The starting design is a 228-residue antibody Fv aimed at a chemotaxis protein from Coprothermobacter, or possibly one domain of it. Nothing here is measured in a lab: structures and outcomes alike are computed.

Target: MRYITYDLGERVYASELLSVKEIVLKEELRSIPGAQPWLLGVMALRGQLLPVIDLGFRLQGRPSQGDKVLVLDSERPVGFLVDDVRNIEDVGELKPLPLELPDNVKRFLVGSFFHGGDIVLVLDLKKVLTEQELSEVTAP

Starting design: VH: EVQLLESGGGLVQPGGSLRLSCAASGFNFSSKRMNWVRQAPGKGLEWVSSISTNGRRKYYADSLKGRFTISRDNSKNTLYLQMNSLRAEDTAVYYCARQEQYDFDIWGQGTLVTVSS VL: QSVLTQPPSASGTPGQRVTISCTGTSSDIGFGILLSWYQQLPGTAPKLLIYGNNIRPSGVPNRFSGSKSGTSASLAISGLRSEDFADYYCGTSDLINSVTVFGGGTRLEIK

In silico complex, binder last:
């Protein structure tokens, strides 16, 4: 299975490459009044509006510090702002999460693998928003 | 009107240093990734460096790592390139370019750097 | 290392159609990689001519068109004019590694 790896704060995460439609750069965002802190706003992408989620804030309560956005491959696309994107890794079977992790982060994770002696946490981008949250951020 | 204006080029001896500036106007500078691209006389375009919107991520062509430093000051709408340990092969016109996703959609006029004894 | 290969020159006569090729590996210009074209008139800065393989920015005449198939891309210029004398560069940006690569450039001469 191929994974895209990316940074959030001090940690390296990965997600299935096939779950990412594309990588784009964060451009000027239009804020949504009353939005949750993890919803940065919307940006134009080739004539369509893309909601942009602060993945660092959503997972760790700290704003992401980069300009790269992972666009979810779905019928209701959203973007996830990360600190940086590292590489694409081909990984066999995932290992269980070997470390005690906060429940608020663990609910998005599906496994782990090692790369270069470091643990990489595998995050399912489809789990980051609840169905209700997804419907709200993608509504017309 | 969207504009980029480079400055700071000139004649410098090998081993010397030079700092280029690029003044941006007519757009939200802090929302755009910025780049330096150079072109040696009679040669093609060569990407030099890019910098993220907040300046925290910096990227360089492999051949130039360690000698050049890109930076930006978003409060002054200005991009910089610090060039150290200059060599004759660094002689080129240096362009600053605004990045729109995968493309460089706005370019400055360039500033000439000549490295010669 | 990523490499985009262009012929060093091309030529045509006014009114004709010319194509300029850009070839790379599957990692450089293959599936999912977007390609741009830049025009550089003599003594001037480059100008974005085509992005997203085949999309013209506002202000670029429709006689310029781009295409991509596999690891090869082309810029076509129809209705050739004397002002089309320029150098033409293809380019790609890899947002995973934040690296940009240009082809070696093609000088188009109008005879």

Numbering runs sequentially along each chain, without an antibody scheme. Binder residues are marked VH or VL, and unmarked residues belong to the target.

CDR-H3 and CDR-L3 sit against a hydrophobic strand, Ile23 to Leu25, with CDR-L3 also reaching Val85 and Ile88. The other contacts are largely polar. CDR-H1 faces Glu27, Glu28 and Asp67, while CDR-H2 meets Gln65, Asp67 and Asp84. Each mutant is compared with the current lead, initially this design.

The first mutant combines three VH replacements: arginine 33 to phenylalanine, glutamate 100 to aspartate and glutamine 101 to phenylalanine. VH Arg33 in CDR-H1 rests on Leu25 and forms a salt bridge with Asp67. In CDR-H3, VH Glu100 lies near the like-charged Glu27, while VH Gln101 covers Val24 and Leu25 and hydrogen-bonds to Glu27 and the Leu25 backbone. The predicted effect on binding is strongly negative. No reliable pose emerges. Phenylalanine cannot supply those polar bonds, which may matter, but no single replacement can be blamed.

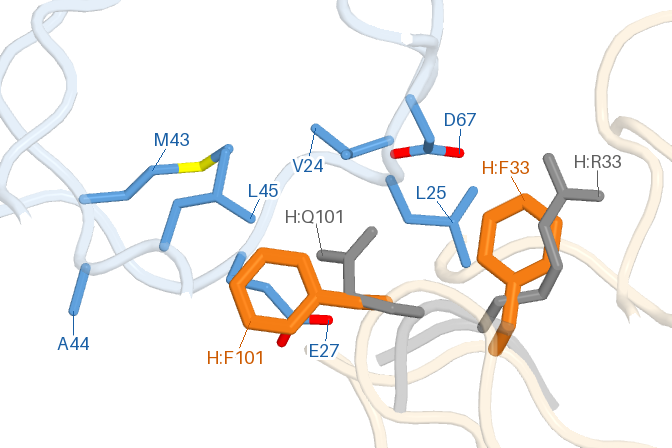
VH glutamine 101 and arginine 33 to phenylalanine near Leu25, Glu27 and Asp67, with old side chains gray, new ones orange and target residues blue. Only one of the repeated predictions is pictured each time, with dashes for its possible hydrogen bonds; the discussion ignores those that don't recur across predictions.

Next comes VL leucine 95 to tryptophan in CDR-L3. The leucine lies across Ile23, Val24 and Leu25, and its backbone hydrogen-bonds to Lys68. This mutant is predicted to underperform the current lead by a wide margin. Its placement becomes uncertain, perhaps because the bulky indole has no room against the strand.

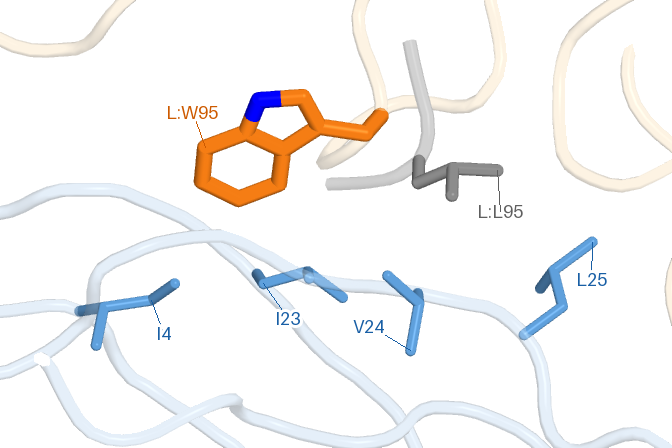
VL leucine 95 to tryptophan, beside Ile23, Val24 and Leu25.

In CDR-H2, VH asparagine 54 to tyrosine replaces a side chain that hydrogen-bonds to the Gln65 backbone. The mutant is expected to bind far less avidly than the current lead. The tyrosine only grazes Lys26, VH Thr53 lets go of Asp67, and VL Ile96 loses its backbone bond to Lys68. Losses in both chains suggest that the large ring shifts the whole Fv.

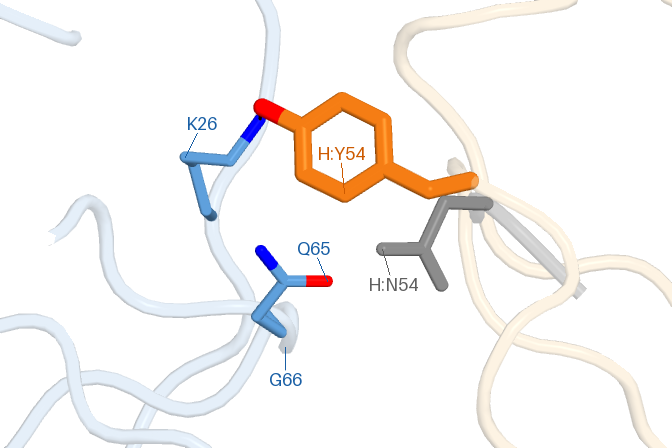
VH asparagine 54 to tyrosine, with Lys26, Gln65 and Gly66.

VL isoleucine 96 to glutamate changes a CDR-L3 residue that nestles among Ile23, Val85 and Ile88. The prediction: a much worse binder. There is no dependable pose, and the likely reason is the cost of burying a charge among hydrophobic side chains.

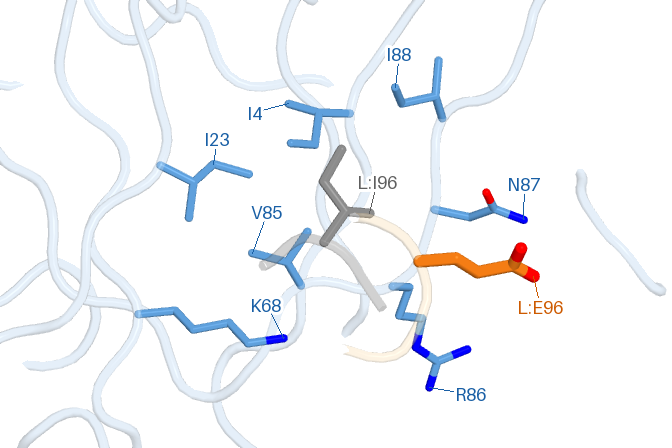
VL isoleucine 96 to glutamate, overlaid on the earlier design's pose near Ile23, Val85 and Ile88.

VH lysine 32 to asparagine, in CDR-H1, replaces the salt-bridge partner of Glu27. The computed effect on binding is neutral, and the current lead stays. The asparagine hardly reaches Glu27, so the bridge seems to contribute little, as is common when water competes for charged groups.

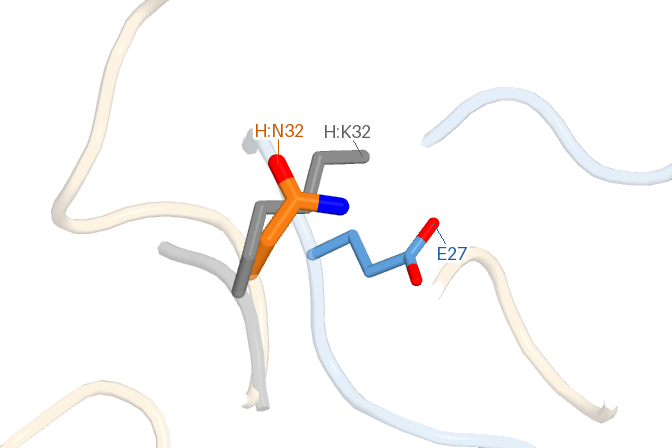
VH lysine 32 to asparagine, next to Glu27.

VL isoleucine 96 to leucine returns to the residue against Ile23, Val85 and Ile88. The mutant is predicted to perform like the current lead and is not kept. Leucine retains those contacts and the backbone bond to Lys68, and adds Ile4. The patch apparently accepts either shape of a hydrophobic side chain this size.

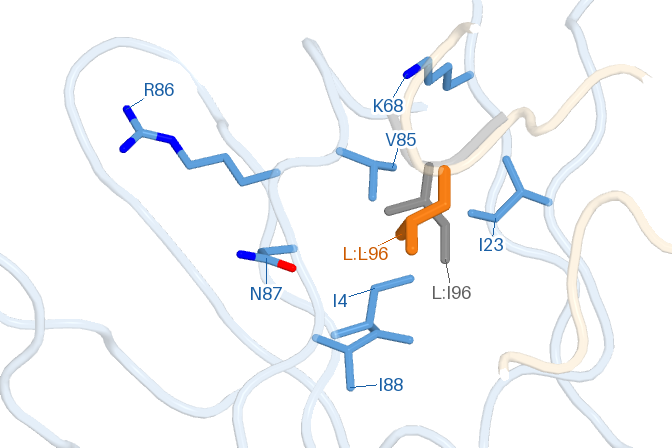
VL isoleucine 96 to leucine, among Ile4, Ile23, Val85 and Ile88.

VH asparagine 54 to serine revisits the hydrogen bond to the Gln65 backbone. This mutant is expected to bind less avidly than the current lead. Serine makes only glancing contact with Gln65 and is probably too short to keep the bond.

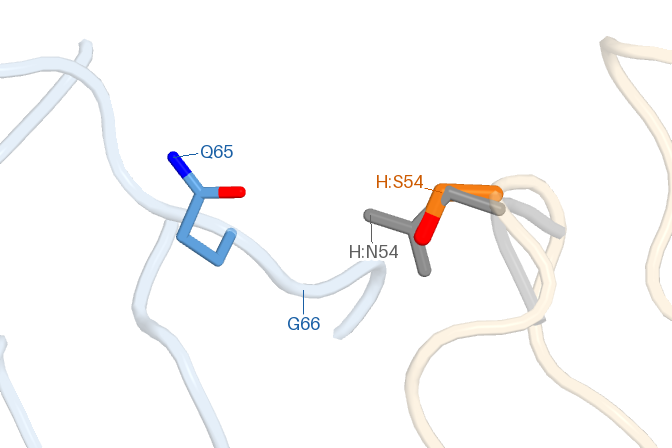
VH asparagine 54 to serine, beside Gln65 and Gly66.

Another mutant joins VH serine 31 to threonine, VH tyrosine 59 to leucine and VL isoleucine 96 to valine. VH Ser31 in CDR-H1 touches Glu28, VH Tyr59 in CDR-H2 hydrogen-bonds to Asp84, and VL Ile96 occupies its hydrophobic patch. The modelled result: a far worse binder. Threonine still touches Glu28, leucine finds no stable contact, and valine trades Ile23 for Asn87. Losing the Asp84 bond or the Ile23 contact could explain the drop, but their effects cannot be separated.

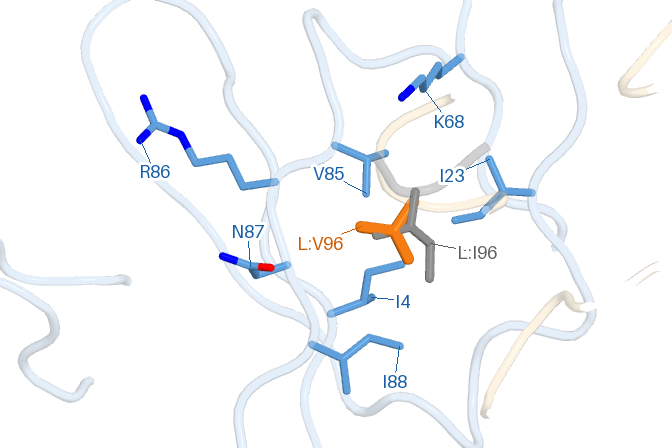
VL isoleucine 96 to valine, with Ile23, Val85, Asn87 and Ile88.

VL leucine 95 to threonine puts a small polar side chain where leucine spans Ile23 to Leu25. The predicted effect on binding is neutral, so the leucine stays. Threonine keeps only the backbone bond to Lys68. Elsewhere, VH Thr53 leaves Asp67 and VH Gln99 leaves Leu25, while VH Tyr102 settles onto Val24 and Leu25 and may compensate. The position seems to tolerate shrinking better than growing.

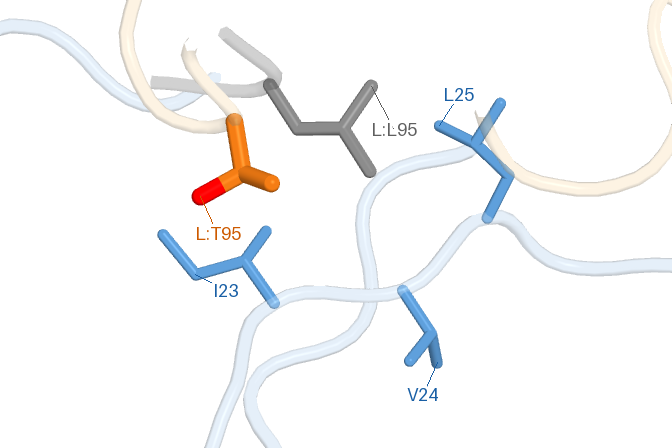
VL leucine 95 to threonine, alongside Ile23, Val24 and Leu25.

VH arginine 57 to tyrosine changes a CDR-H2 residue that leans on Asp84 and forms a salt bridge with it. The mutant is predicted to outperform the current lead and takes its place. The tyrosine lies against Gly66, Asp83 and Asp84. A broad ring fitting this surface may be worth more than the charge pair, even beside two acidic residues.

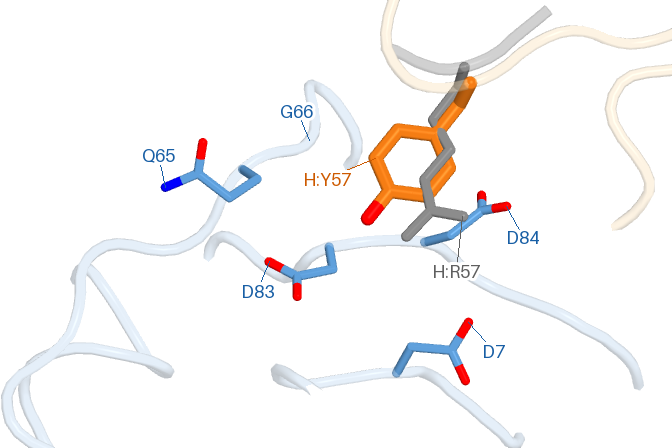
VH arginine 57 to tyrosine, near Gly66, Asp83 and Asp84.

On this background comes VL isoleucine 96 to aspartate. The isoleucine now touches Ile4 and Asn87 as well as Ile23, Val85 and Ile88. The mutant is expected to bind much less avidly than the current lead. As with glutamate, no trustworthy pose appears, reinforcing the inference that this patch rejects negative charge.

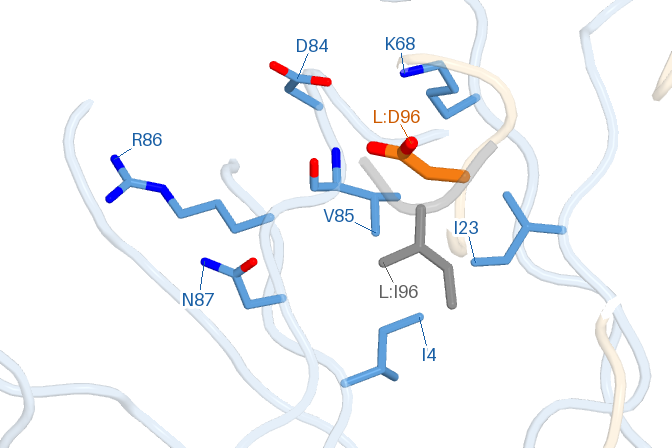
VL isoleucine 96 to aspartate, with Ile4, Ile23, Val85 and Asn87.

VH serine 52 to tyrosine alters a CDR-H2 residue that just brushes Asp67. The prediction: a much worse binder. The Fv has no well-defined placement, so contacts offer no explanation, though the ring may need space that serine does not.

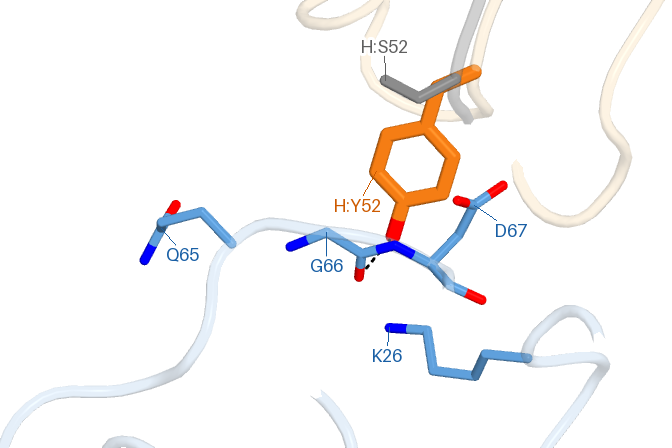
VH serine 52 to tyrosine, near Lys26, Gln65 and Asp67.

VH asparagine 54 to leucine swaps the amide bonded to the Gln65 backbone for a similarly sized hydrocarbon. The computed effect on binding is neutral, and asparagine remains. Leucine rests against Gln65, apparently making up for the bond. Taken with serine and tyrosine in the starting design, this suggests that size matters more here than polarity.

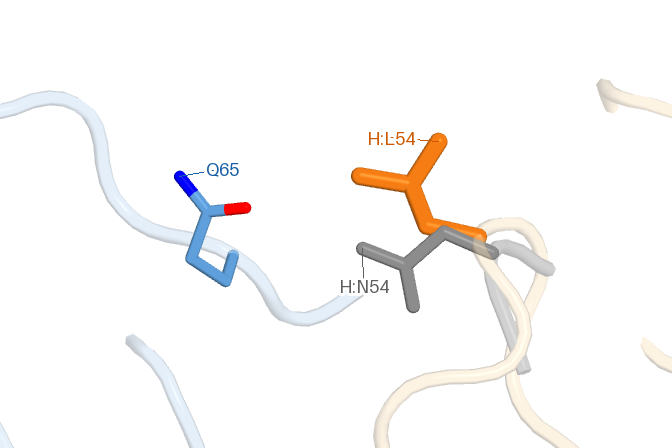
VH asparagine 54 to leucine, beside Gln65.

VL leucine 34 to tyrosine changes a CDR-L1 residue with no consistent target contact. The mutant is predicted to outperform the current lead and is carried forward. The tyrosine skims Glu22 and Arg46, VL Ile29 gains contact with Leu17, and VH Asn28 eases off Glu28. A subtle reseating may be responsible, but these light contacts do not fully explain the gain.

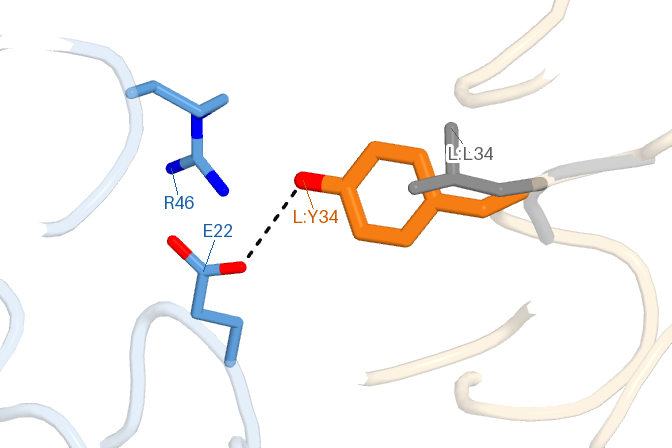
VL leucine 34 to tyrosine, with Glu22 and Arg46.

The next mutant combines VH lysine 32 to asparagine, VH glutamate 100 to serine and VL leucine 35 to isoleucine. VH Lys32 pairs with Glu27, VH Glu100 holds a like charge near it, and VL Leu35 in CDR-L1 makes no lasting target contact. The mutant is expected to bind more avidly than the current lead, and all three replacements are kept. Both new VH residues scarcely meet Glu27, and VL Ile35 stays off the target. VH Gln101 gains a backbone hydrogen bond to Glu27 and contact with Leu45, while VL Ile96 loses Ile4. Relief of charge repulsion is plausible, especially as the VH Lys32 replacement alone is neutral in the starting design, but no mutant isolates the cause.

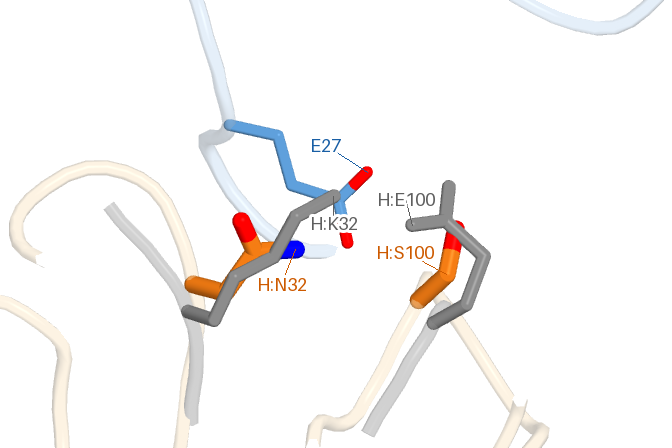
VH glutamate 100 to serine and VH lysine 32 to asparagine, around Glu27.

VH asparagine 28 to phenylalanine changes a CDR-H1 residue in faint contact with Glu28. The mutant is predicted to perform like the current lead and is not adopted. The ring does settle against Glu28, but a nonpolar group probably gains little from a charged neighbor.

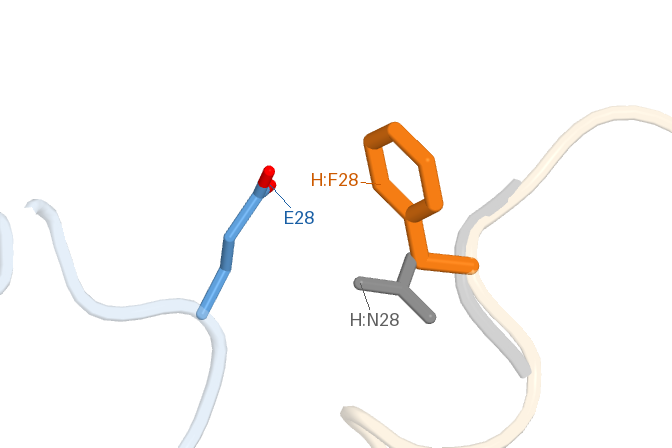
VH asparagine 28 to phenylalanine, next to Glu28.

The best design carries VH Asn32, VH Tyr57, VH Ser100, VL Tyr34 and VL Ile35. It is predicted to bind far better than the start, with a confidently modelled interface.

Final design: VH: EVQLLESGGGLVQPGGSLRLSCAASGFNFSSNRMNWVRQAPGKGLEWVSSISTNGRYKYYADSLKGRFTISRDNSKNTLYLQMNSLRAEDTAVYYCARQSQYDFDIWGQGTLVTVSS VL: QSVLTQPPSASGTPGQRVTISCTGTSSDIGFGIYISWYQQLPGTAPKLLIYGNNIRPSGVPNRFSGSKSGTSASLAISGLRSEDFADYYCGTSDLINSVTVFGGGTRLEIK

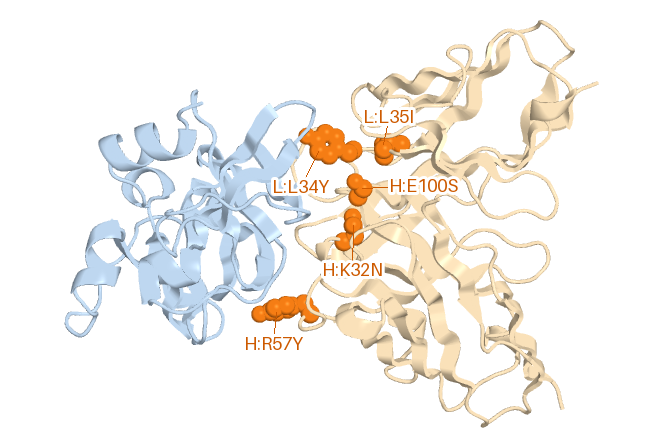
The final complex, with the target pale blue, the binder pale orange and side chains that differ from the start as orange spheres.

For this target, the predictions favor a hydrophobic center surrounded by polar bonds. VL 96 suits isoleucine or leucine against Ile23, Val85 and Ile88, while VL 95 accepts leucine or threonine, and both backbones bond to Lys68. VH Gln101 and VH Tyr102 hold the backbone of the Ile23 to Leu25 strand. The bonds from VH Arg33 to Asp67 and VH Tyr59 to Asp84 look worth keeping, though neither residue is tested alone.

Around that center, the predictions favor tyrosine at VH 57 against Gly66, Asp83 and Asp84, and tyrosine at VL 34, which hydrogen-bonds to Glu22 in the final model. They also favor a medium-sized side chain at VH 54 and, more tentatively, uncharged residues facing Glu27. They argue against acidic residues at VL 96 and large aromatic rings at VH 52, VH 54 and VL 95.